Interviewer: The target is Replication initiator A N-terminal domain-containing protein, from Bacillota.

Target sequence: MDERFSKLSVEAKLLYGLMLDRMGLSRTNGLIDSLNRVYIYFTLDEVMECFHCAREKANKLIAELDARGIGLIETKRQRMGKPNIIYVKDFSSCG

Starting minibinder: QRKNKSPKEKKRFLKLAKEDVKDLKKYLKDEGESDEEIDELYEIAKALVKSPKKARVKAKKLLKKVKSPKARFLLKAFIRFLFSFYFQ

Modelled complex:
């Protein structure tokens, strides 16, 4: 059992759950990179809206989940000003 | 067959799930949801360690009765987290 999950804020746990749900939509819409990895879009503005919080808090929640924290997500910048994409690690067996 | 959790791992999961439900209650108080519906999340966690199928049934029943769309959305996210946490 990974004790690192216990150190996430409740908002970060909720955000991770939201991203897992977003992956379902991405699979249906064919959002798959050249390495066959499913990705999602989830902007800081969306995080701010979901949690009624400022940008600083939204970035903190992302930092709890990415390599700065537990490492359950990877944010990748895209060239030419395109929106960032997010890869989500899925520990669920429900496929 | 999926790997089964040890009794020690199940106990640790339930302890952590109880703390998470407590934290979620504070967060959802402003959404107007009753403590009864939020407490059902811990019942789902207890069901999960016994039977994932029963836990899924309980989760679907809870989400159907929640009236606030925002609360339903957040509860669904929390349930996804619980399952992911348990099956990691």
């Amino acid at each position: 059992m990974d004790e690192r999950f216990s150190k996430l804020s409740v908002e970060a746990k909720l955000l991770y759950g939201l991203m897992l749900d977003r992956m379902g939509l991405s699979r249906t819409n064919g959002l798959i990179d050249s390495l066959n990895r499913v990705y999602i879009y989830f902007t800081l503005d969306e995080v701010m809206e979901c949690f009624h919080c400022a940008r600083e808090k939204a970035n903190k929640l992302i930092a709890e989940l990415d390599a700065r924290g537990i490492g359950l997500i990877e944010t990748k910048r895209q060239r030419m000003g395109k929106p960032n994409i997010i890869y989500v690690k899925d520990f669920s067996s429900c496929g | 067959q999926r790997k089964n959790k040890s009794p020690k791992e199940k106990k640790r999961f339930l302890k952590l799930a109880k703390e998470d439900v407590k934290d979620l209650k504070k967060y959802l108080k402003d959404e107007g949801e009753s403590d009864e519906e939020i407490d059902e999340l811990y019942e789902i966690a207890k069901a999960l360690v016994k039977s994932p199928k029963k836990a899924r049934v309980k989760a679907k029943k809870l989400l159907k009765k929640v009236k606030s769309p925002k609360a339903r959305f957040l509860l669904k996210a929390f349930i996804r987290f619980l399952f992911s946490f348990y099956f990691q």

Designer: All structures and binding outcomes here are computed, not measured.

Interviewer: The first candidate changes binder Lys5 to Ile, Lys76 to Tyr, Ala77 to Trp and Gln88 to Pro. Lys5 has no steady contact, Lys76 touches target Asp21, Ala77 target Leu14, Gly17 and Leu18, and Gln88 target Phe91. Does it stick better?

Designer: No, predicted binding is far worse, with no reliable pose. Tryptophan may crowd the target helix, but any of the four substitutions could contribute.

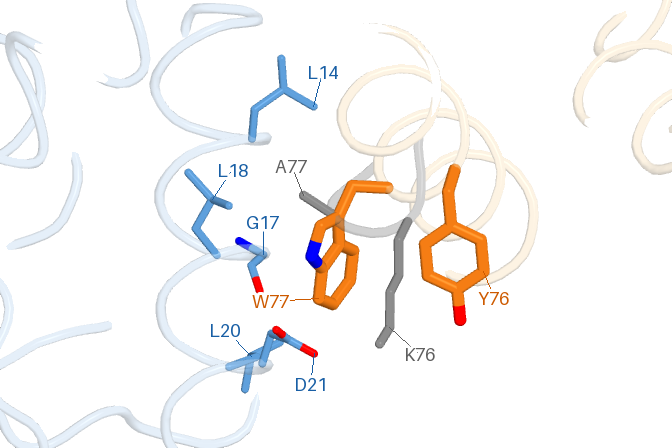
Ala77 to Trp and Lys76 to Tyr near target Leu14, Gly17, Leu18 and Asp21, with old side chains gray, new ones orange and target residues blue. Dashes in these pictures mark polar contacts in a single prediction; the text goes by what most predictions agree on, which may be fewer bonds.

Interviewer: Is binding impaired by Lys76 to Val, Arg80 to Tyr, Phe81 to Ile and Ser84 to Ala, all in helix 4? Lys76 touches target Asp21, Arg80 salt-bridges it, Phe81 contacts target Phe5 and Lys13, and Ser84 hydrogen-bonds to target Tyr16.

Designer: Yes, severely in the prediction, and the placement becomes uncertain. Removing both positive charges beside target Asp21 is one plausible cause.

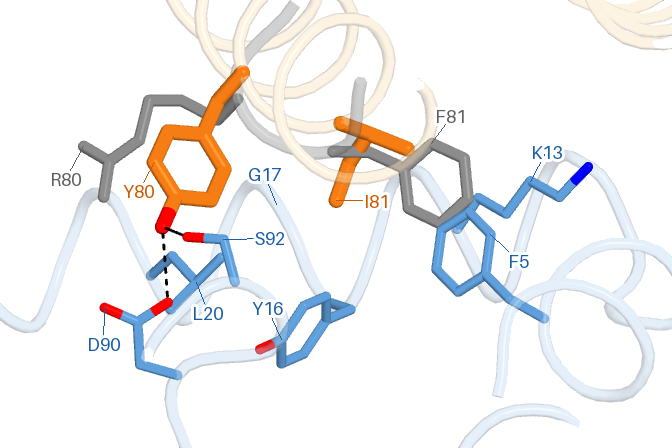
Phe81 to Ile and Arg80 to Tyr near target Phe5, Lys13, Tyr16 and Leu20.

Interviewer: Binder Phe85 rests against target Met1 and Phe5. What happens with Phe85 to Tyr?

Designer: Predicted binding stays put, so the parent stands. Tyrosine keeps those contacts, reaches target Phe91 and hydrogen-bonds to target Asp2, without evident benefit.

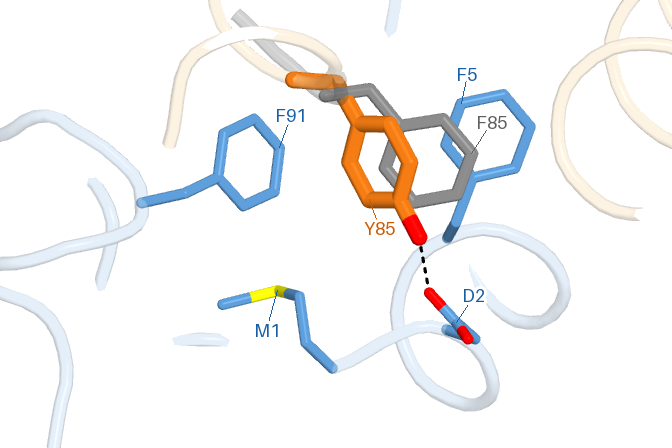
Phe85 to Tyr beside target Met1, Asp2, Phe5 and Phe91.

Interviewer: Take Arg56 to Phe, Lys70 to Gln, Ala77 to Val and Arg80 to Val. Arg56 has no steady partner, Lys70 hydrogen-bonds to target His52, Ala77 faces target Gly17, and Arg80 pairs with target Asp21. True or false: this binds less tightly than the parent.

Designer: True, by a wide predicted margin, and no convincing pose emerges. Losing Arg80's salt bridge may matter, as may putting two valines, poor helix formers, in helix 4.

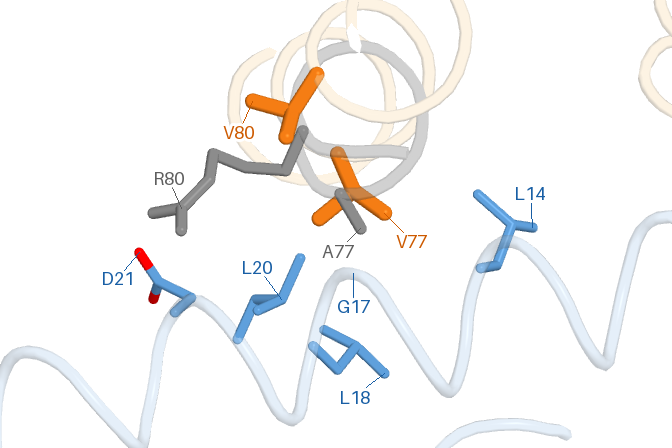
Ala77 to Val and Arg80 to Val near target Leu14, Gly17, Leu18 and Asp21.

Interviewer: Does Lys70 to Arg alone, at that hydrogen bond to target His52, improve binding?

Designer: Yes, predicted binding improves, and this becomes the parent. Arginine keeps the bond, lies against His52 and adds a hydrogen bond to the backbone of target Cys50. Its flat guanidinium group, with several donors, probably serves both partners at once.

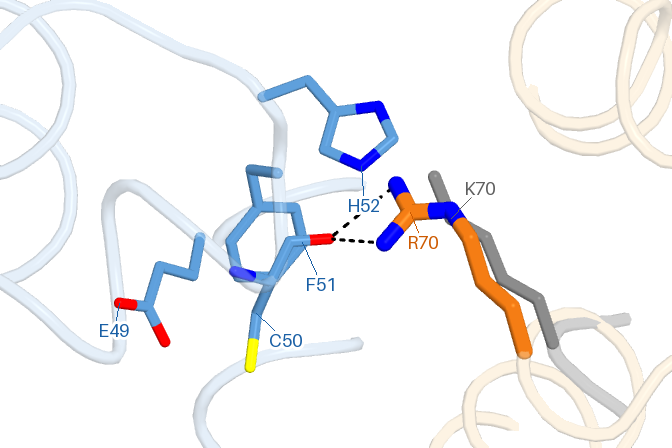
Lys70 to Arg beside target Cys50, Phe51 and His52.

Interviewer: Is binding impaired by Ala77 to Leu, where alanine meets target Leu14, Gly17 and Leu18?

Designer: No, it is predicted to be preserved, and the parent stays. Leucine touches both target leucines but not Gly17, so some extra bulk apparently fits.

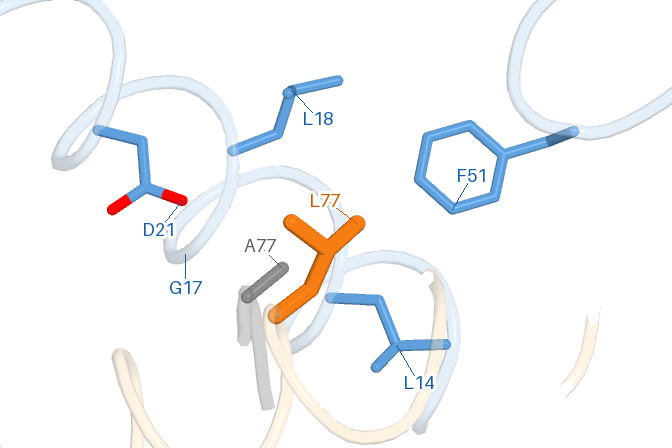
Ala77 to Leu beside target Leu14, Gly17 and Leu18.

Interviewer: What happens with Phe73 to Trp, Leu74 to Ala, Lys76 to Ala and Phe81 to His? On the target, Phe73 contacts Leu18 and Cys50, Leu74 grazes Leu14, Lys76 salt-bridges Asp21, and Phe81 meets Phe5, Lys13, Tyr16 and Phe91.

Designer: Predicted binding holds level, and nothing carries forward. Tryptophan covers target Leu14, Leu18 and Phe51, histidine keeps most of phenylalanine's partners, and Ala76 loses contact. Lys76's salt bridge looks dispensable, unless gains elsewhere mask its loss.

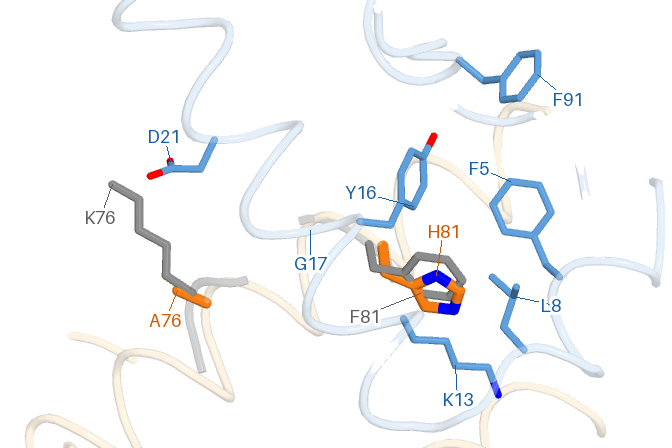
Phe81 to His and Lys76 to Ala near target Phe5, Lys13, Tyr16 and Asp21.

Interviewer: Consider Phe13 to Met, Asp23 to Tyr, Glu31 to Leu and Phe85 to Arg. On the target, Phe13 touches Met1, Asp23 touches Val10, Glu31 brushes His52, and Phe85 contacts Met1, Phe5 and Phe91. True or false: binding weakens.

Designer: True, it is predicted to weaken greatly, without a dependable pose. Arginine's charge may suit Phe85's greasy patch poorly, though it isn't tested alone.

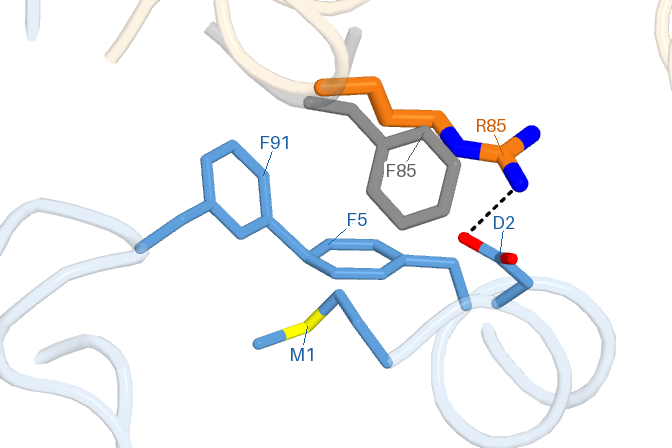
Phe85 to Arg near target Met1, Asp2, Phe5 and Phe91.

Interviewer: Binder Tyr27 contacts target Glu11 and Phe51, hydrogen-bonding to the latter's backbone, while Arg70 holds target Cys50 and His52. Do Tyr27 to Trp and Arg70 to Asn help?

Designer: No, modelled binding is much worse. Tryptophan keeps both neighbours and shifts the hydrogen bond to Glu11, but asparagine scarcely reaches His52. Losing arginine's two bonds is the likelier cause.

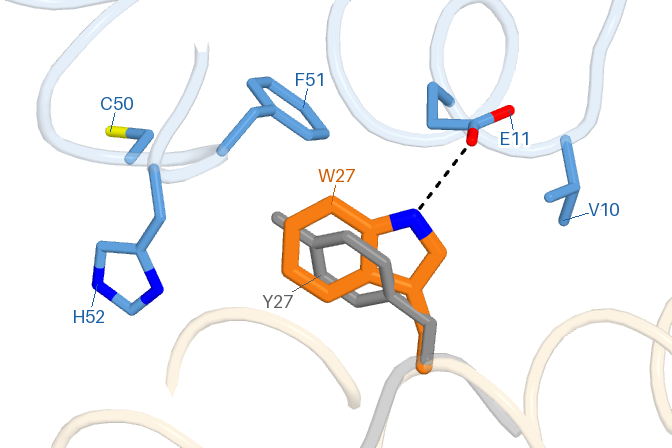
Tyr27 to Trp beside target Glu11, Phe51 and His52.

Interviewer: Is binding impaired by Leu16 to Met with Phe85 to Tyr? Leu16 touches target Phe5 and Ser6, and Phe85 target Met1, Phe5 and Phe91.

Designer: Not at all; it is predicted to be enhanced, and both enter the parent. Methionine touches only Ser6, while tyrosine keeps its packing and hydrogen-bonds to the backbone of target Asp2. Tyrosine alone was neutral in an earlier parent, so the gain may need methionine or the combination.

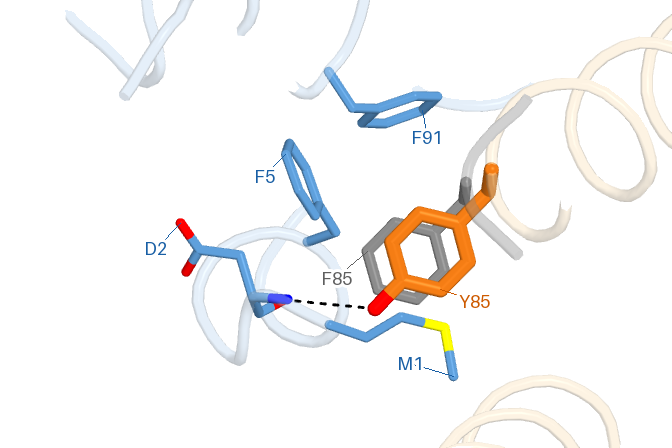
Phe85 to Tyr among target Met1, Asp2, Phe5 and Phe91.

Interviewer: What happens with Met16 to Glu, Leu24 to Met, Phe73 to Ile and Ala77 to Ile? On the target, Met16 touches Ser6, Leu24 meets Val10 and Leu14, Phe73 meets Leu18 and Cys50, and Ala77 faces Gly17 and its neighbouring leucines.

Designer: Predicted binding falls steeply, and the pose cannot be trusted. Reshaping three side chains around target Leu14 and Leu18 together may spoil the fit.

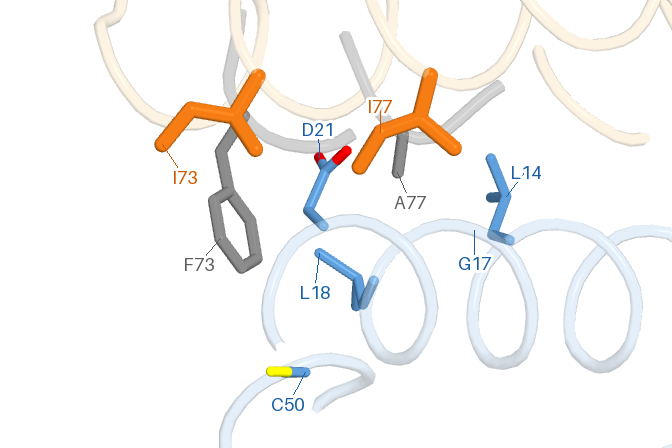
Ala77 to Ile and Phe73 to Ile near target Leu14, Gly17, Leu18 and Cys50.

Interviewer: Now Met16 to Ile, Leu74 to Ile, Phe78 to Ile and Tyr85 to Asn. Met16 touches target Ser6, Leu74 grazes target Leu14, Phe78 presses on it, and Tyr85 holds target Met1, Asp2, Phe5 and Phe91. True or false: this binds less tightly.

Designer: True, far less tightly in the model. Ile74 and Ile78 both meet Leu14, but Ile16 only skims the target, Asn85 loses Met1 and Asp2, and binder Arg80's salt bridge disappears. Losing the ring at 85 plausibly contributes.

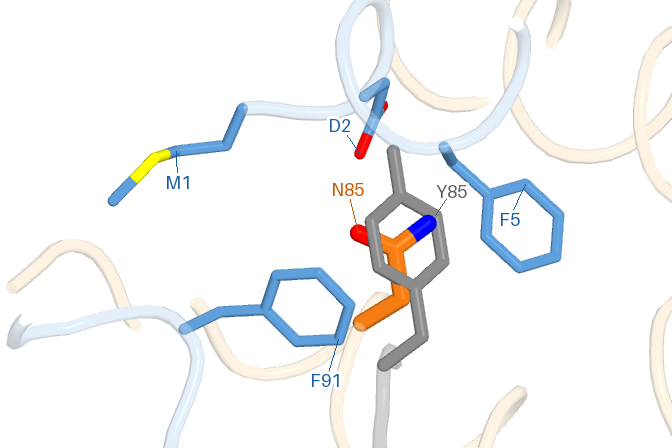
Tyr85 to Asn near target Met1, Asp2, Phe5 and Phe91.

Interviewer: Do Lys5 to His, Glu19 to Ser, Tyr27 to Leu and Leu62 to Phe make the binder stick better? Only Tyr27 has steady contacts, with target Glu11, Leu14 and Phe51.

Designer: Yes, predicted binding improves, and all four join the parent. His5 reaches target Met1, Leu27 keeps only Glu11, and Ser19 and Phe62 make no lasting contact. These contacts don't readily explain the gain.

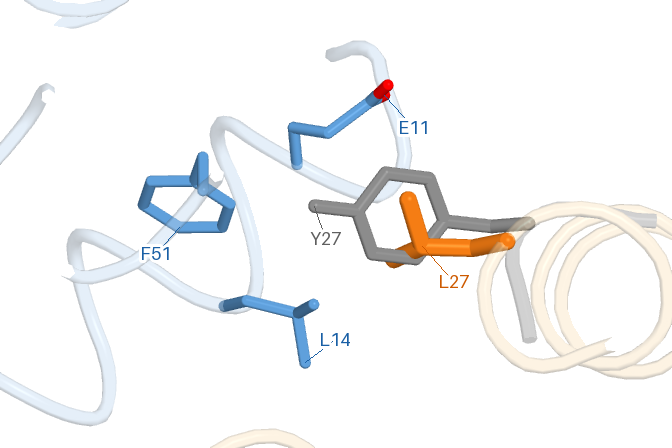
Tyr27 to Leu near target Glu11, Leu14 and Phe51.

Interviewer: Binder Ser84 now only brushes target Tyr16, Leu20 and Phe91. Is binding impaired by Ser84 to Ala?

Designer: No, computed binding is preserved, and the parent keeps serine. Alanine still brushes Leu20 and Phe91, suggesting the hydroxyl contributes little.

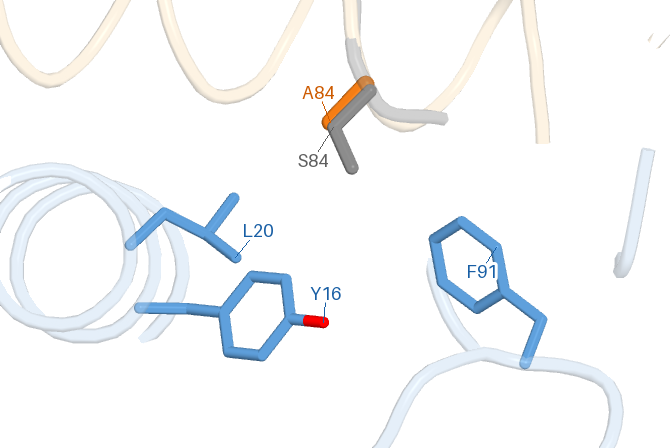
Ser84 to Ala near target Tyr16, Leu20 and Phe91.

Interviewer: What happens with Phe13 to Lys and Leu27 to Arg, which touch target Met1 and Glu11 respectively?

Designer: Predicted binding goes down. Arginine salt-bridges Glu11 and hydrogen-bonds to the backbone of target Phe51. However, binder positions 5 and 13 lose Met1, and binder Arg12 loses target Glu3. Loosening the target's N-terminus probably outweighs the new bonds.

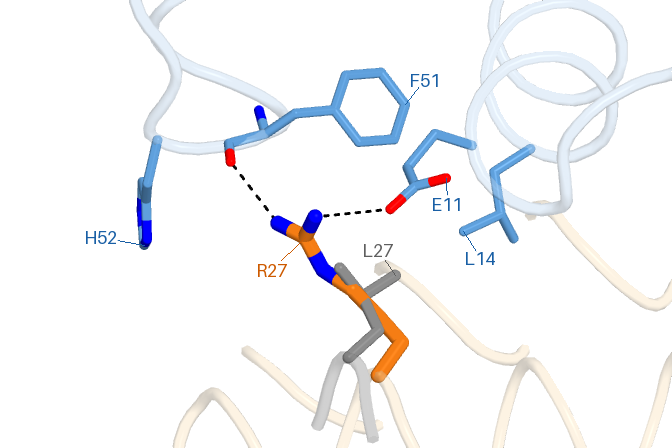
Leu27 to Arg near target Glu11, Phe51 and His52.

Interviewer: Take Arg12 to Val, Met16 to Ile, Lys76 to Arg and Arg80 to Asn. On the target, Arg12 salt-bridges Glu3, Met16 touches Ser6, Lys76 grazes Asp21, and Arg80 salt-bridges Asp21 while lying against Gly17 and Leu20. True or false: binding weakens.

Designer: True, with a large predicted loss. Ile16 keeps Ser6, Arg76 takes over the Asp21 salt bridge, and Asn80 hydrogen-bonds there. But the Glu3 bridge and Arg80's packing are gone, so restoring one charge pair seems insufficient.

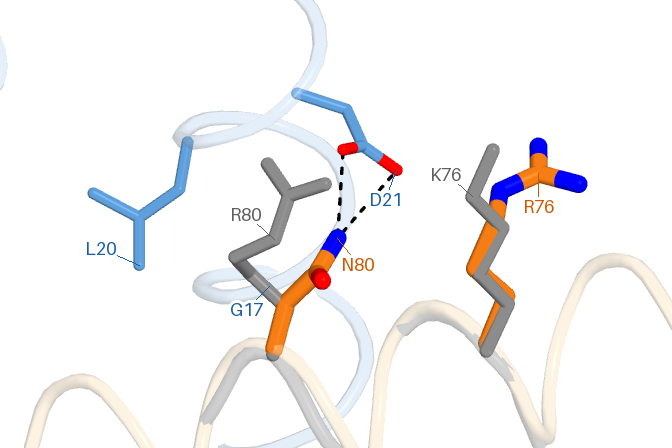
Arg80 to Asn and Lys76 to Arg near target Gly17, Leu20 and Asp21.

Interviewer: Do Arg12 to Gly and Ala77 to Phe improve binding? Arg12 pairs with target Glu3, and Ala77 meets target Leu14, Gly17 and Leu18.

Designer: No, predicted binding is worse. Phenylalanine keeps alanine's partners and adds target Asp21, while glycine loses contact. The missing salt bridge, or glycine destabilizing helix 1, could be responsible, though the ring isn't cleared.

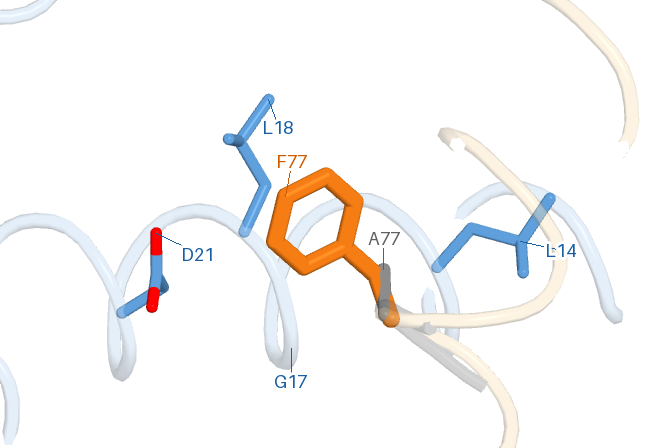
Ala77 to Phe beside target Leu14, Gly17, Leu18 and Asp21.

Interviewer: Is binding impaired by Lys10 to Pro with Asp20 to Asn? Binder Lys10 has no steady contact, while Asp20 touches target Val10 and salt-bridges target Lys13.

Designer: Yes, heavily in the prediction. Asparagine keeps both neighbours but offers only a neutral hydrogen bond. Binder His5 and Phe13 also lose target Met1, perhaps because proline distorts helix 1.

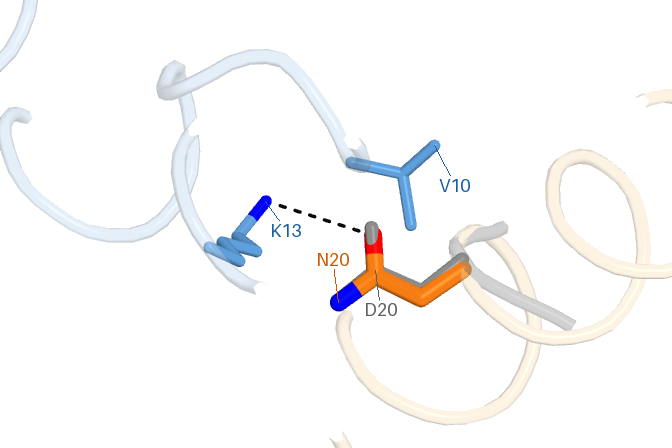
Asp20 to Asn beside target Val10 and Lys13.

Interviewer: What happens with Met16 to Tyr, Asp20 to Gln, Arg70 to Ser and Leu74 to Asn? On the target, Met16 touches Ser6, Asp20 pairs with Lys13, Arg70 bonds to Cys50 and His52, and Leu74 meets Leu14.

Designer: Predicted binding drops sharply. The new tyrosine and glutamine both hydrogen-bond to target Lys13, but Ser70 loses contact, Asn74 hardly reaches Leu14, and the salt bridges from binder positions 12 and 20 vanish. The new bonds probably cannot repay those losses.

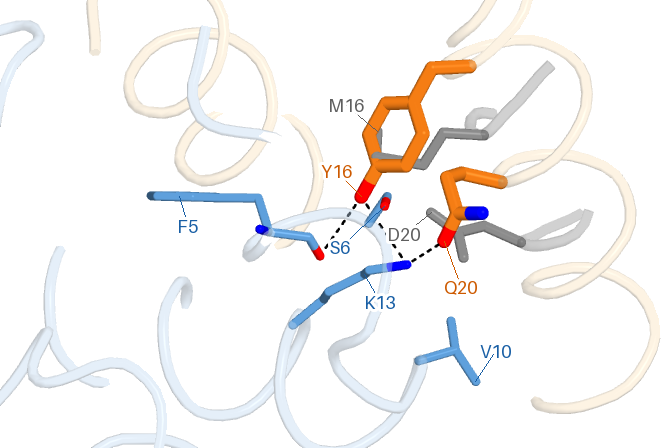
Met16 to Tyr and Asp20 to Gln near target Phe5, Ser6, Val10 and Lys13.

Interviewer: Which design is best overall?

Designer: The one carrying Lys5 to His, Leu16 to Met, Glu19 to Ser, Tyr27 to Leu, Leu62 to Phe, Lys70 to Arg and Phe85 to Tyr. Its predicted binding far exceeds the starting design's, with a confidently modelled interface.

Final sequence: QRKNHSPKEKKRFLKMAKSDVKDLKKLLKDEGESDEEIDELYEIAKALVKSPKKARVKAKKFLKKVKSPRARFLLKAFIRFLFSYYFQ

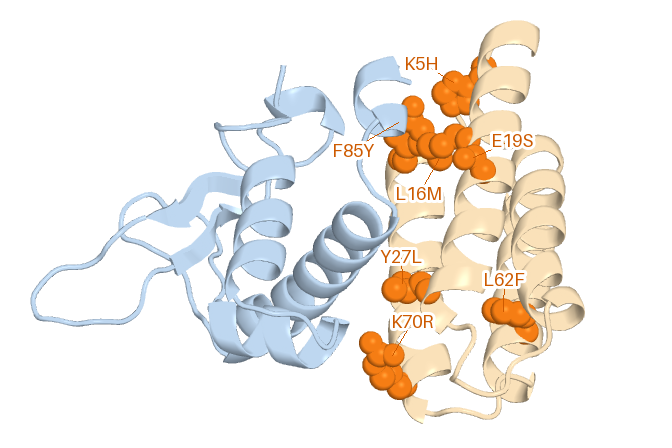
The whole final complex, with the target pale blue, the binder pale orange and side chains that differ from the start as orange spheres.

Interviewer: What does this target want from a binder?

Designer: The predictions favor helices 1 and 4 covering target Val10, Leu14 and Leu18 with nonpolar side chains at binder positions 24, 73, 74, 77 and 78. Alanine or leucine suits 77. They also favor rings at binder positions 13, 81 and 85, around target Met1, Phe5 and Phe91.

Among polar contacts, the clearest evidence supports binder Arg70, bonding to target Cys50 and His52. Binder Arg12, Asp20 and Arg80 appear worth keeping opposite target Glu3, Lys13 and Asp21, although that evidence comes from combined substitutions. Binder positions 76 and 84 look more forgiving.

The predictions argue against shortening Arg70, neutralizing those three charges, losing the rings at 13 or 85, or putting proline or glycine in helix 1. New contacts seldom appear to compensate for giving up these anchors.